The target is the REDY-like protein HapK from Pseudomonadota.

Target sequence: MTTVIVLFNLKPGVSVADYERFARETDLPIVNKLPSVNHFEVLRSTGLLGGGNAPFQYIEILRLKSLEALGNDVSSDTMKRVAAEFRKLADNPQFILTESVGAQQ

Starting binder sequence: GSPIFRRIQRRARRLERELARAIREAEENLPDEAMHMLIFPLEMQQMPVADAKRRANRYYARGNDAGLRRIERILALVGRILERLLASQ

Predicted structure:
């Protein structure tokens, strides 16, 4: 099982309301139904613990059966359209590959 | 070293080059809508290739030939997905 963390800000001119409508109505429902996806979650940053702005407005958590299974799922016409819309809204999203430190104990 | 491990490294490098070229060509040659539909699926293939290289290093260090054979299958799958993505244009 692999977790991918996605970090991004919205592109200039993209409203929070428009992005979050896409997330609620399109991205979350469709991605959570993919065979490769165990869990998909979109988090809005609310600031740093000590005050001030977080470096990224949004954090996505994508828990996968495997990266290659996700790669297969995103090649479908439906996922191409979802991804194209995401790409128009998110500014240079950073996809961070992770593995659990604690799972090896 | 291991013939399987060397084969994996060569295939991963080839896929990395092919993916980078495909992304570059899409950016240079496609109208915005087609580019947006192709770029993200291509970029998403870069993740399993990078992960496969990292895992192959670990399997090789541990002498795990079954793991190396699984990595070969993963890279073959990425290759087939890349072919399908490019054929859809």
């Amino acid at each position: 099982m692999t977790t991918v963390i996605v970090l991004f800000n919205l592109k200039p001119g993209v409203s929070v309301a428009d992005y979050e409508r896409f997330a609620r109505e399109t991205d979350l429902p469709i991605v959570n139904k993919l065979p490769s996806v165990n869990h998909f979650e979109v988090l809005r940053s609310t600031g740093l613990l000590g005050g001030g702005n977080a470096p990224f407005q949004y954090i996505e958590i994508l828990r996968l059966k495997s990266l290659e299974a996700l790669g297969n799922d995103v090649s479908s016409d439906t996922m191409k359209r979802v991804a194209a819309e995401f790409r128009k809204l998110a500014d240079n999203p950073q996809f961070i590959l992770t593995e659990s430190v604690g799972a090896q104990q | 070293g291991s013939p399987i491990f060397r084969r994996i490294q060569r295939r991963a490098r080839r896929l990395e080059r092919e993916l980078a070229r495909a992304i570059r060509e899409a950016e240079e040659n496609l109208p915005d809508e087609a580019m947006h539909m192709l770029i993200f699926p291509l970029e998403m293939q870069q993740m399993p290739v990078a992960d496969a290289k990292r895992r192959a290093n670990r399997y090789y260090a541990r002498g795990n030939d079954a793991g190396l054979r699984r990595i070969e299958r993963i890279l073959a799958l990425v290759g087939r997905i890349l072919e399908r993505l490019l054929a859809s244009q």

Every structure and binding outcome here is a computed prediction, not a measurement.

## Variant 1

Would changing the binder's M to V at position 44 make it bind less well?

Result: No, it is predicted to bind better, and becomes the incumbent, the best design so far. In the binder's second helix, M44 touches target V74 and F95, whereas V44 touches L70 and V74. A compact hydrophobic side chain probably fits more neatly against this target helix.

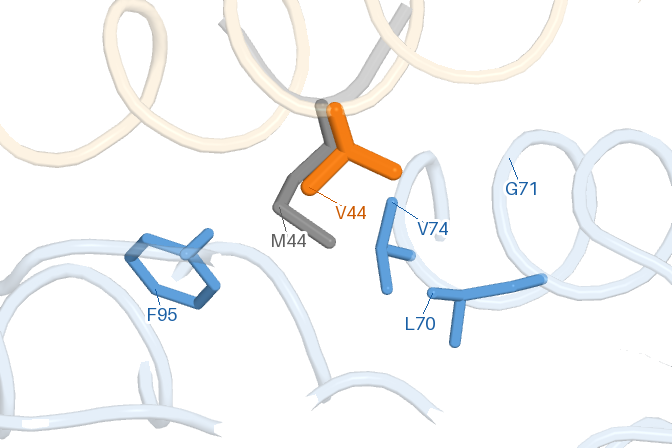
M to V at position 44 beside target L70, G71, V74 and F95, with the old side chain gray, the new one orange and target residues blue. The close-ups each come from a single predicted structure, whose polar contacts are dashed; the text follows the consensus of the predictions, so the two can differ.

## Variant 2

Would E to D at position 43, I to V at 74 and L to A at 85 make a stronger or weaker candidate?

Result: Much weaker, the prediction suggests. The original residues form a salt bridge with target R87 and touch target E68 and S75, respectively. All three replacements are shorter, but the variant cannot be placed reliably, so the cause is uncertain.

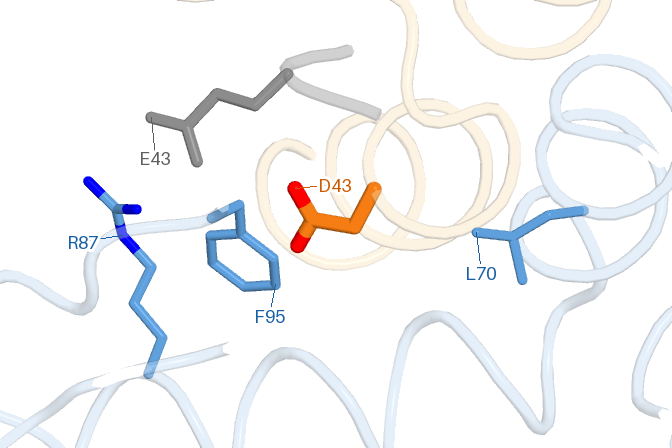
E to D at position 43, overlaid on the earlier design's pose, near target L70, R87 and F95.

## Variant 3

Where does L to M at position 77 stand relative to the incumbent?

Result: Far behind in predicted binding. Both side chains reach from the binder's third helix to target E68, so the contacts do not explain the drop.

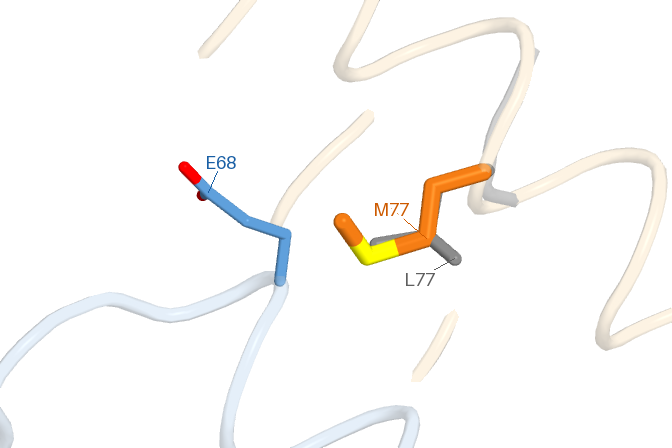
L to M at position 77 beside target E68.

## Variant 4

Are H to D at position 36, E to Q at 43 and P to V at 48 bad news for binding?

Result: No, predicted binding rises, and all three are carried forward. D36 replaces histidine's contact with target K88 with a salt bridge to R87, while Q43 gives up its own bridge to that arginine. V48 keeps proline's contacts with target L67 and E68 and may suit the helix better. Binder R55 also gains a bridge to target E68, although binder D51 now sits near that like charge. No single change can take the credit.

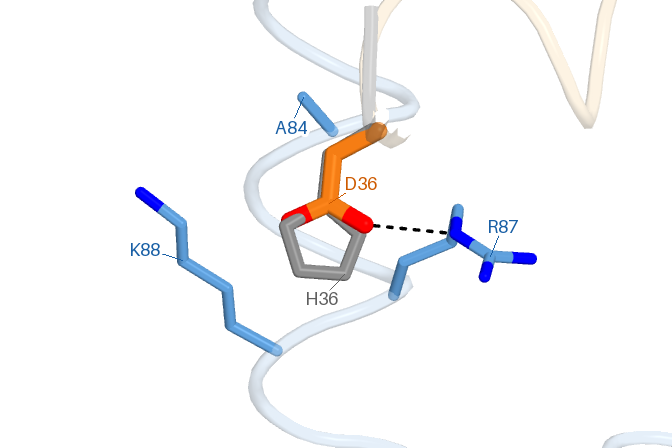
H to D at position 36 beside target A84, R87 and K88.

## Variant 5

Does V to Y at position 44 give tighter binding than the incumbent?

Result: No, the modelled binding is looser. Tyrosine keeps valine's contacts with target L70 and V74, adds L67 and G71, and hydrogen-bonds to the L67 backbone. Despite these gains, the ring may be too bulky here.

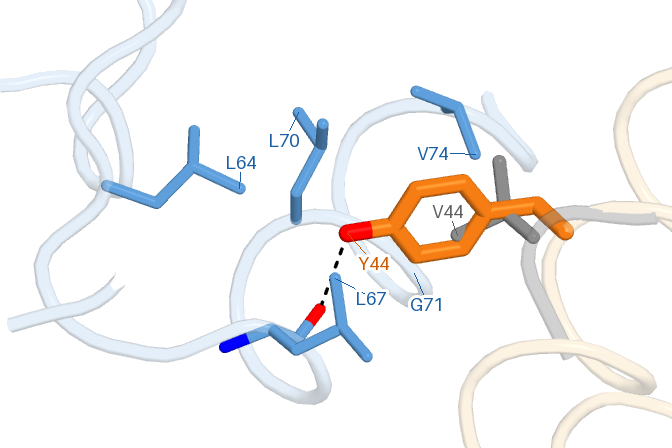
V to Y at position 44 among target L64, L67, L70, G71 and V74.

## Variant 6

If we introduce R to K at position 58, should the binder improve?

Result: No, expect no meaningful change, and the incumbent stays. Both form a salt bridge with target E99, suggesting that either positive side chain serves.

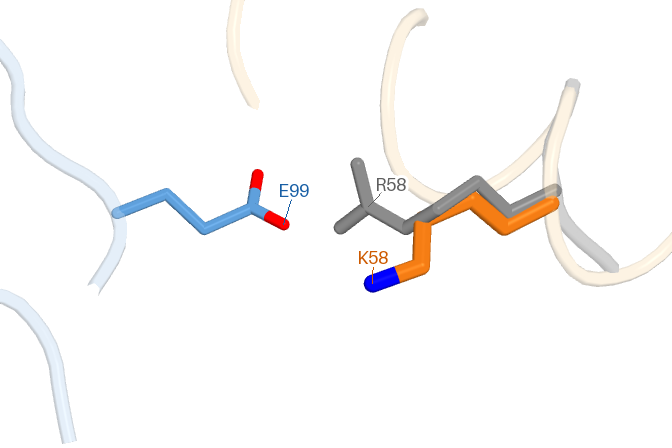
R to K at position 58 beside target E99.

## Variant 7

Would D to E at position 36, I to L at 39 and V to M at 44 bind less well than the incumbent?

Result: Yes, less well in the prediction. E36 keeps the bridge to target R87 but loses the snug fit against A84 and R87. L39 still touches target R87, and M44 additionally reaches target L67. Longer side chains at 36 and 44 may fit less well.

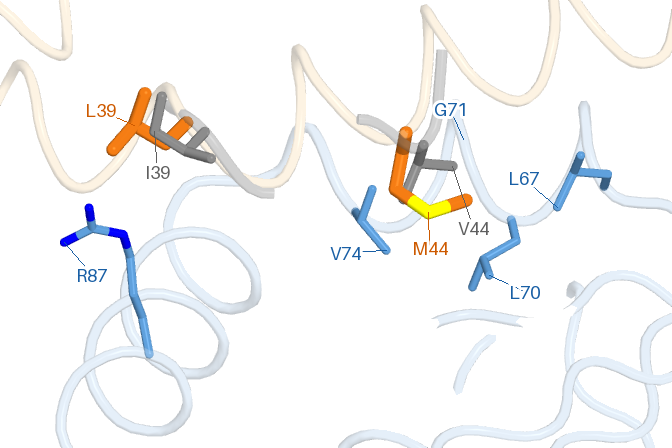
V to M at position 44 and I to L at 39, with target L67, L70, G71, V74 and R87.

## Variant 8

Would M to Q at position 37, A to I at 50 and V to P at 78 make a stronger or weaker candidate?

Result: Stronger, by prediction, and this becomes the incumbent. Q37 keeps the contact with target K80, and the larger I50 reaches target L97, where alanine had no steady contact. Neither residue at 78, in the third helix, steadily touches the target. Binder P41, M47 and R62 gain contacts with target V74, L67 and the Q105 backbone, respectively. Wider hydrophobic coverage may help, though the changes are not separated.

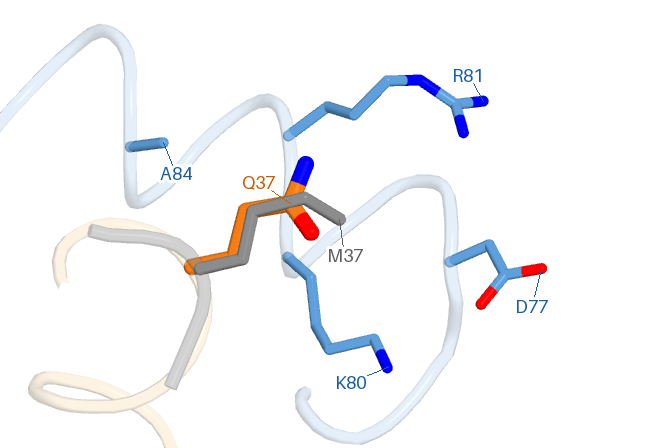
M to Q at position 37 near target D77, K80, R81 and A84.

## Variant 9

Where does V to M at position 44, on its own, stand against the incumbent?

Result: Behind it in predicted binding. Methionine trades target G71 for L67, while binder M47 loses target L67 and binder I50 loses target L97. The longer side chain seems to disturb its neighbors' fit.

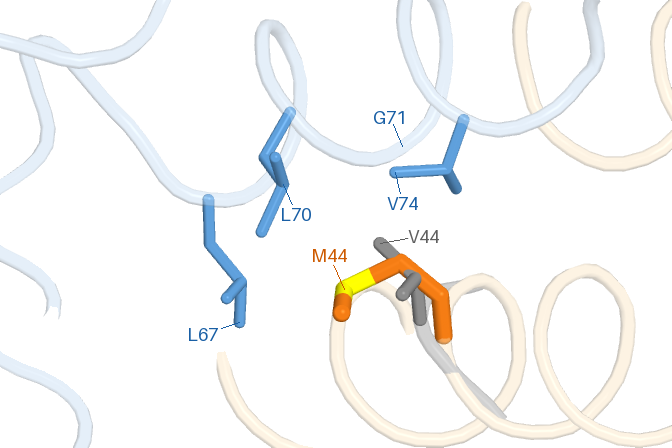
V to M at position 44 beside target L67, L70, G71 and V74.

## Variant 10

Are E to H at position 33, F to E at 40 and Q to I at 45 bad news for binding?

Result: Yes, predicted binding suffers badly. H33 loses the salt bridge to target K88. E40 loses target V74 and puts a charge against nonpolar A83 and F95. I45 touches target G71, but its side chain cannot make glutamine's hydrogen bond to that backbone. Any of these could be costly.

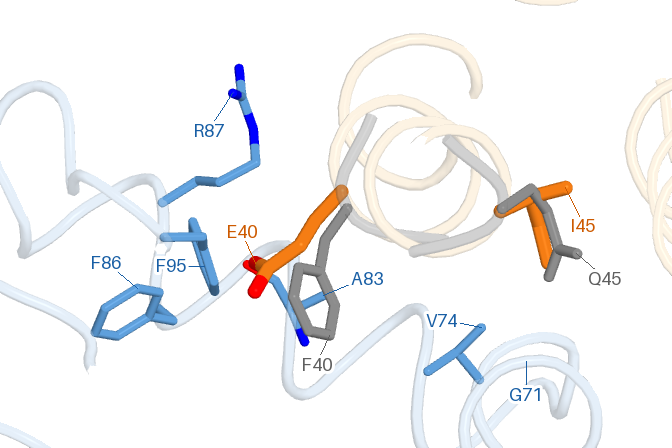
F to E at position 40 and Q to I at 45, with target G71, V74, A83, F86, R87 and F95.

## Variant 11

Do D to E at position 36, I to L at 39 and Q to E at 45 give tighter binding?

Result: No, the computed binding is far looser. E36 and L39 preserve their predecessors' contacts, but E45 only grazes target G71 and N72, and binder I50 loses target L97. Glutamate cannot donate a hydrogen bond to the G71 backbone as glutamine can, which may contribute.

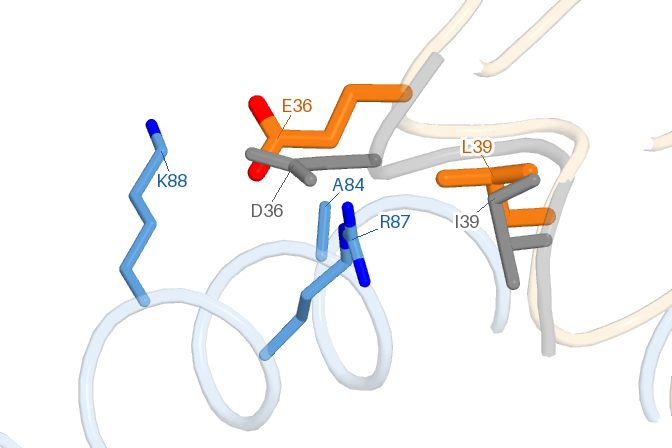
D to E at position 36 and I to L at 39, with target A84, R87 and K88.

## Variant 12

With V to L at position 48, R to N at 54 and R to G at 84, should the binder improve?

Result: No, expect a decline. L48 still touches target L67 and E68, but N54 loses a salt bridge to target E99, and G84 loses a hydrogen bond to target S75. Removing these long polar side chains is a plausible cause.

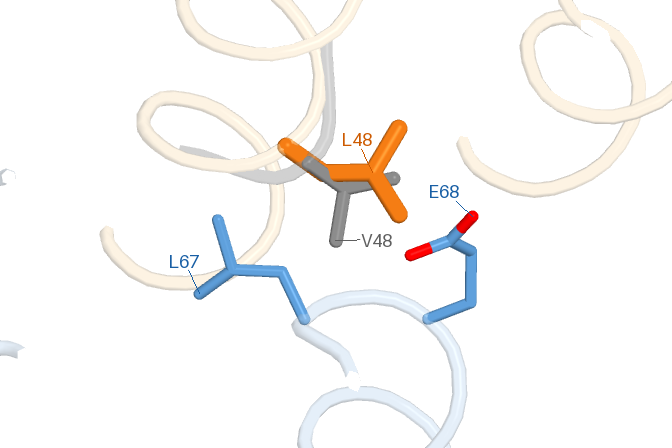
V to L at position 48 beside target L67 and E68.

## Variant 13

Would D to H at position 36, Q to M at 37 and V to P at 48 bind less well than the incumbent?

Result: Yes, far less well in the model. All three restore starting residues. H36 offers target R87 a hydrogen bond instead of a salt bridge. M37 and P48 keep their predecessors' partners, but binder P41 loses target V74. Weaker charge pairing and a proline within the helix may both matter.

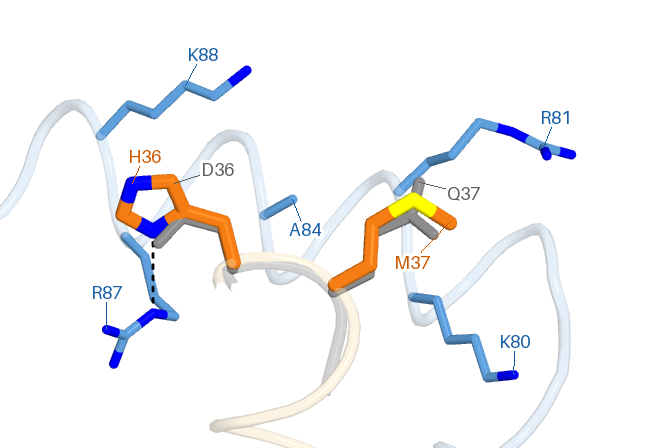
D to H at position 36 and Q to M at 37, with target K80, R81, A84, R87 and K88.

## Variant 14

Would P to A at position 41, V to Y at 48 and L to Q at 85 make a stronger or weaker candidate?

Result: Much weaker, as predicted. In the incumbent, P41 touches target V74, V48 touches target L67 and E68, and L85 touches target S75. The variant has no dependable bound arrangement, so crowding by tyrosine is only a guess.

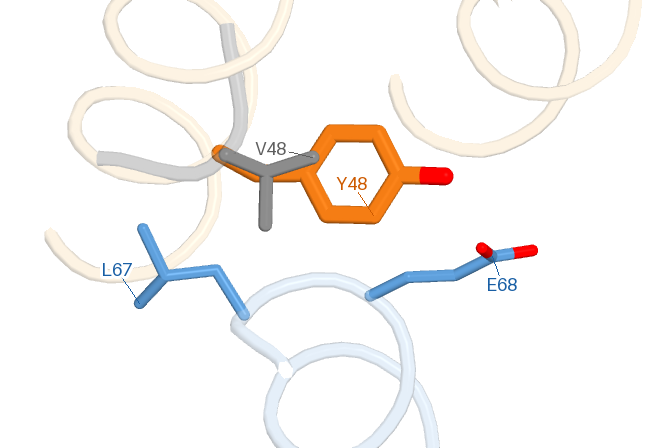
V to Y at position 48 with target L67 and E68.

## Variant 15

Where does I to L at position 81 stand relative to the incumbent?

Result: Behind it in computed binding. In the third helix, isoleucine rests against target N72, whereas leucine only brushes G71 and S75. Binder E33 and Q45 also lose their bonds to target K88 and G71, so branching here may affect how the whole binder sits.

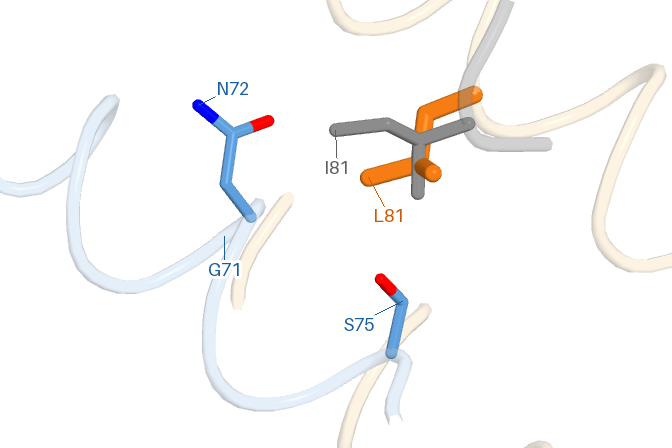
I to L at position 81 near target G71, N72 and S75.

## Variant 16

Are E to R at position 33, I to L at 39 and F to L at 40 bad news for binding?

Result: Yes, predicted binding falls sharply. R33 turns the salt bridge with target K88 into a meeting of positive charges. L39 keeps target R87, while the smaller L40 keeps target A83 and F95 but loses V74. Repulsion and reduced hydrophobic cover are both plausible causes.

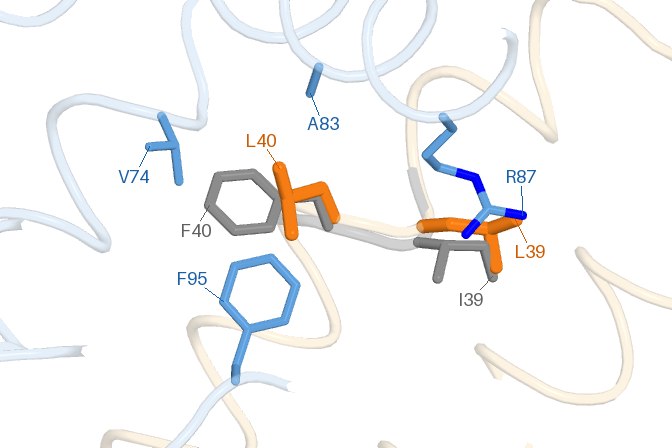
F to L at position 40 and I to L at 39, with target V74, A83, R87 and F95.

## Variant 17

Do D to S at position 36, R to F at 58 and R to H at 84 give tighter binding?

Result: No, much looser binding is predicted. S36 loses the bridge to target R87, and F58 trades the bridge to target E99 for contact with Q105. H84 merely skims target S75, where arginine makes a hydrogen bond. Losing several polar links together probably explains the drop.

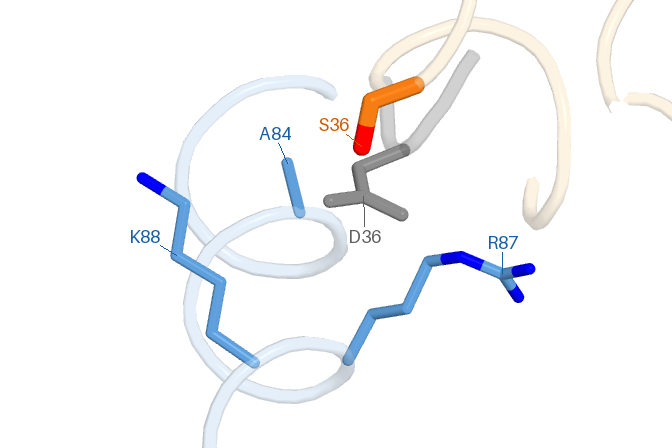
D to S at position 36 near target A84, R87 and K88.

## Variant 18

With I to V at position 50, L to F at 77 and L to A at 85, should the binder improve?

Result: No, a decline is expected. V50 still reaches target L97. F77 leans on target N72 instead of grazing E68, and A85 loses target S75. Binder E33 and Q45 lose their bonds too, so the altered third helix may shift the fit.

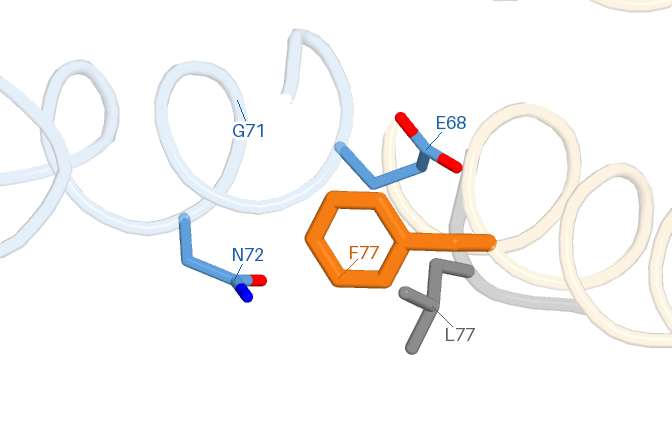
L to F at position 77 near target E68, G71 and N72.

## Variant 19

Would I to L at position 39, F to L at 40 and R to A at 62 bind less well than the incumbent?

Result: Yes, weaker binding is predicted. L39 keeps target R87, L40 again loses target V74, and A62 loses the hydrogen bond to the target's Q105 backbone. The decline is milder than in variant 16, which shares both leucines, hinting that the charge reversal at 33 adds to the harm there.

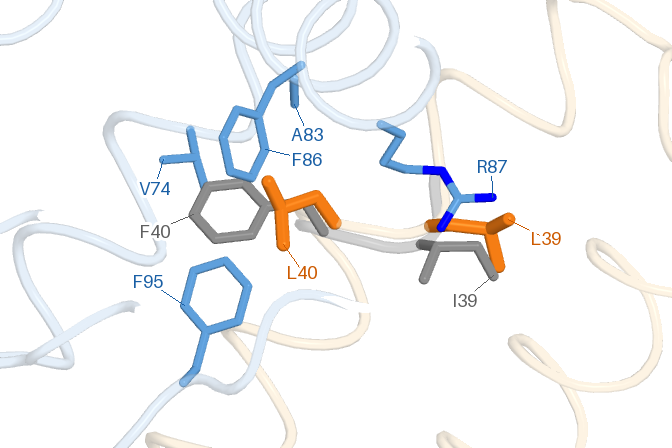
F to L at position 40 and I to L at 39, with target V74, A83, F86, R87 and F95.

## The final design

The best design is variant 8, which also carries the changes from variants 1 and 4. It is predicted to bind far better than the start, with a confidently modelled interface.

Final sequence: GSPIFRRIQRRARRLERELARAIREAEENLPDEAMDQLIFPLQVQQMVVIDAKRRANRYYARGNDAGLRRIERILALPGRILERLLASQ

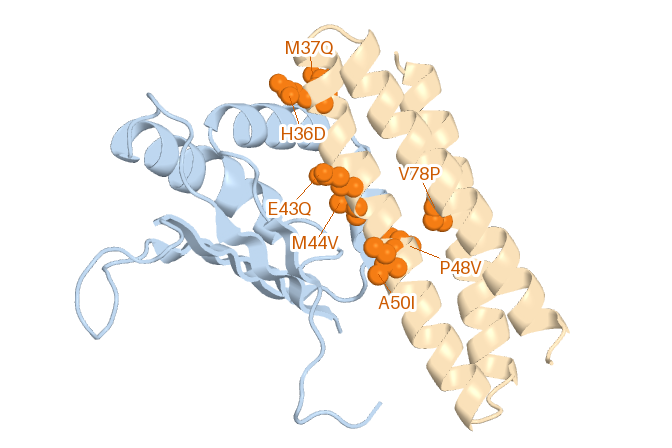
The whole final complex, with the target pale blue, the binder pale orange and side chains that differ from the start as orange spheres.

## What HapK wants from a binder

The predictions favor a second helix that lays hydrophobic side chains along target L67, L70, V74, A83, F95 and L97. Binder F40, P41, V44, M47, V48 and I50 supply them. The clearest preference is compact valine at 44, over methionine or tyrosine.

Around this core, they favor complementary charges: binder E33 and D36 facing target K88 and R87, and binder R54, R55 and R or K at 58 facing target E99 and E68. Binder Q45, R62 and R84 add hydrogen bonds to target G71, Q105 and S75. Most of these preferences come from combined changes and are less certain.

In the third helix, single changes favor leucine over methionine at 77 and isoleucine over leucine at 81. The predictions argue against bulk at 44, a smaller or charged residue at 40, a positive charge at 33 and removing polar links. Extra contacts alone do not ensure better predicted binding.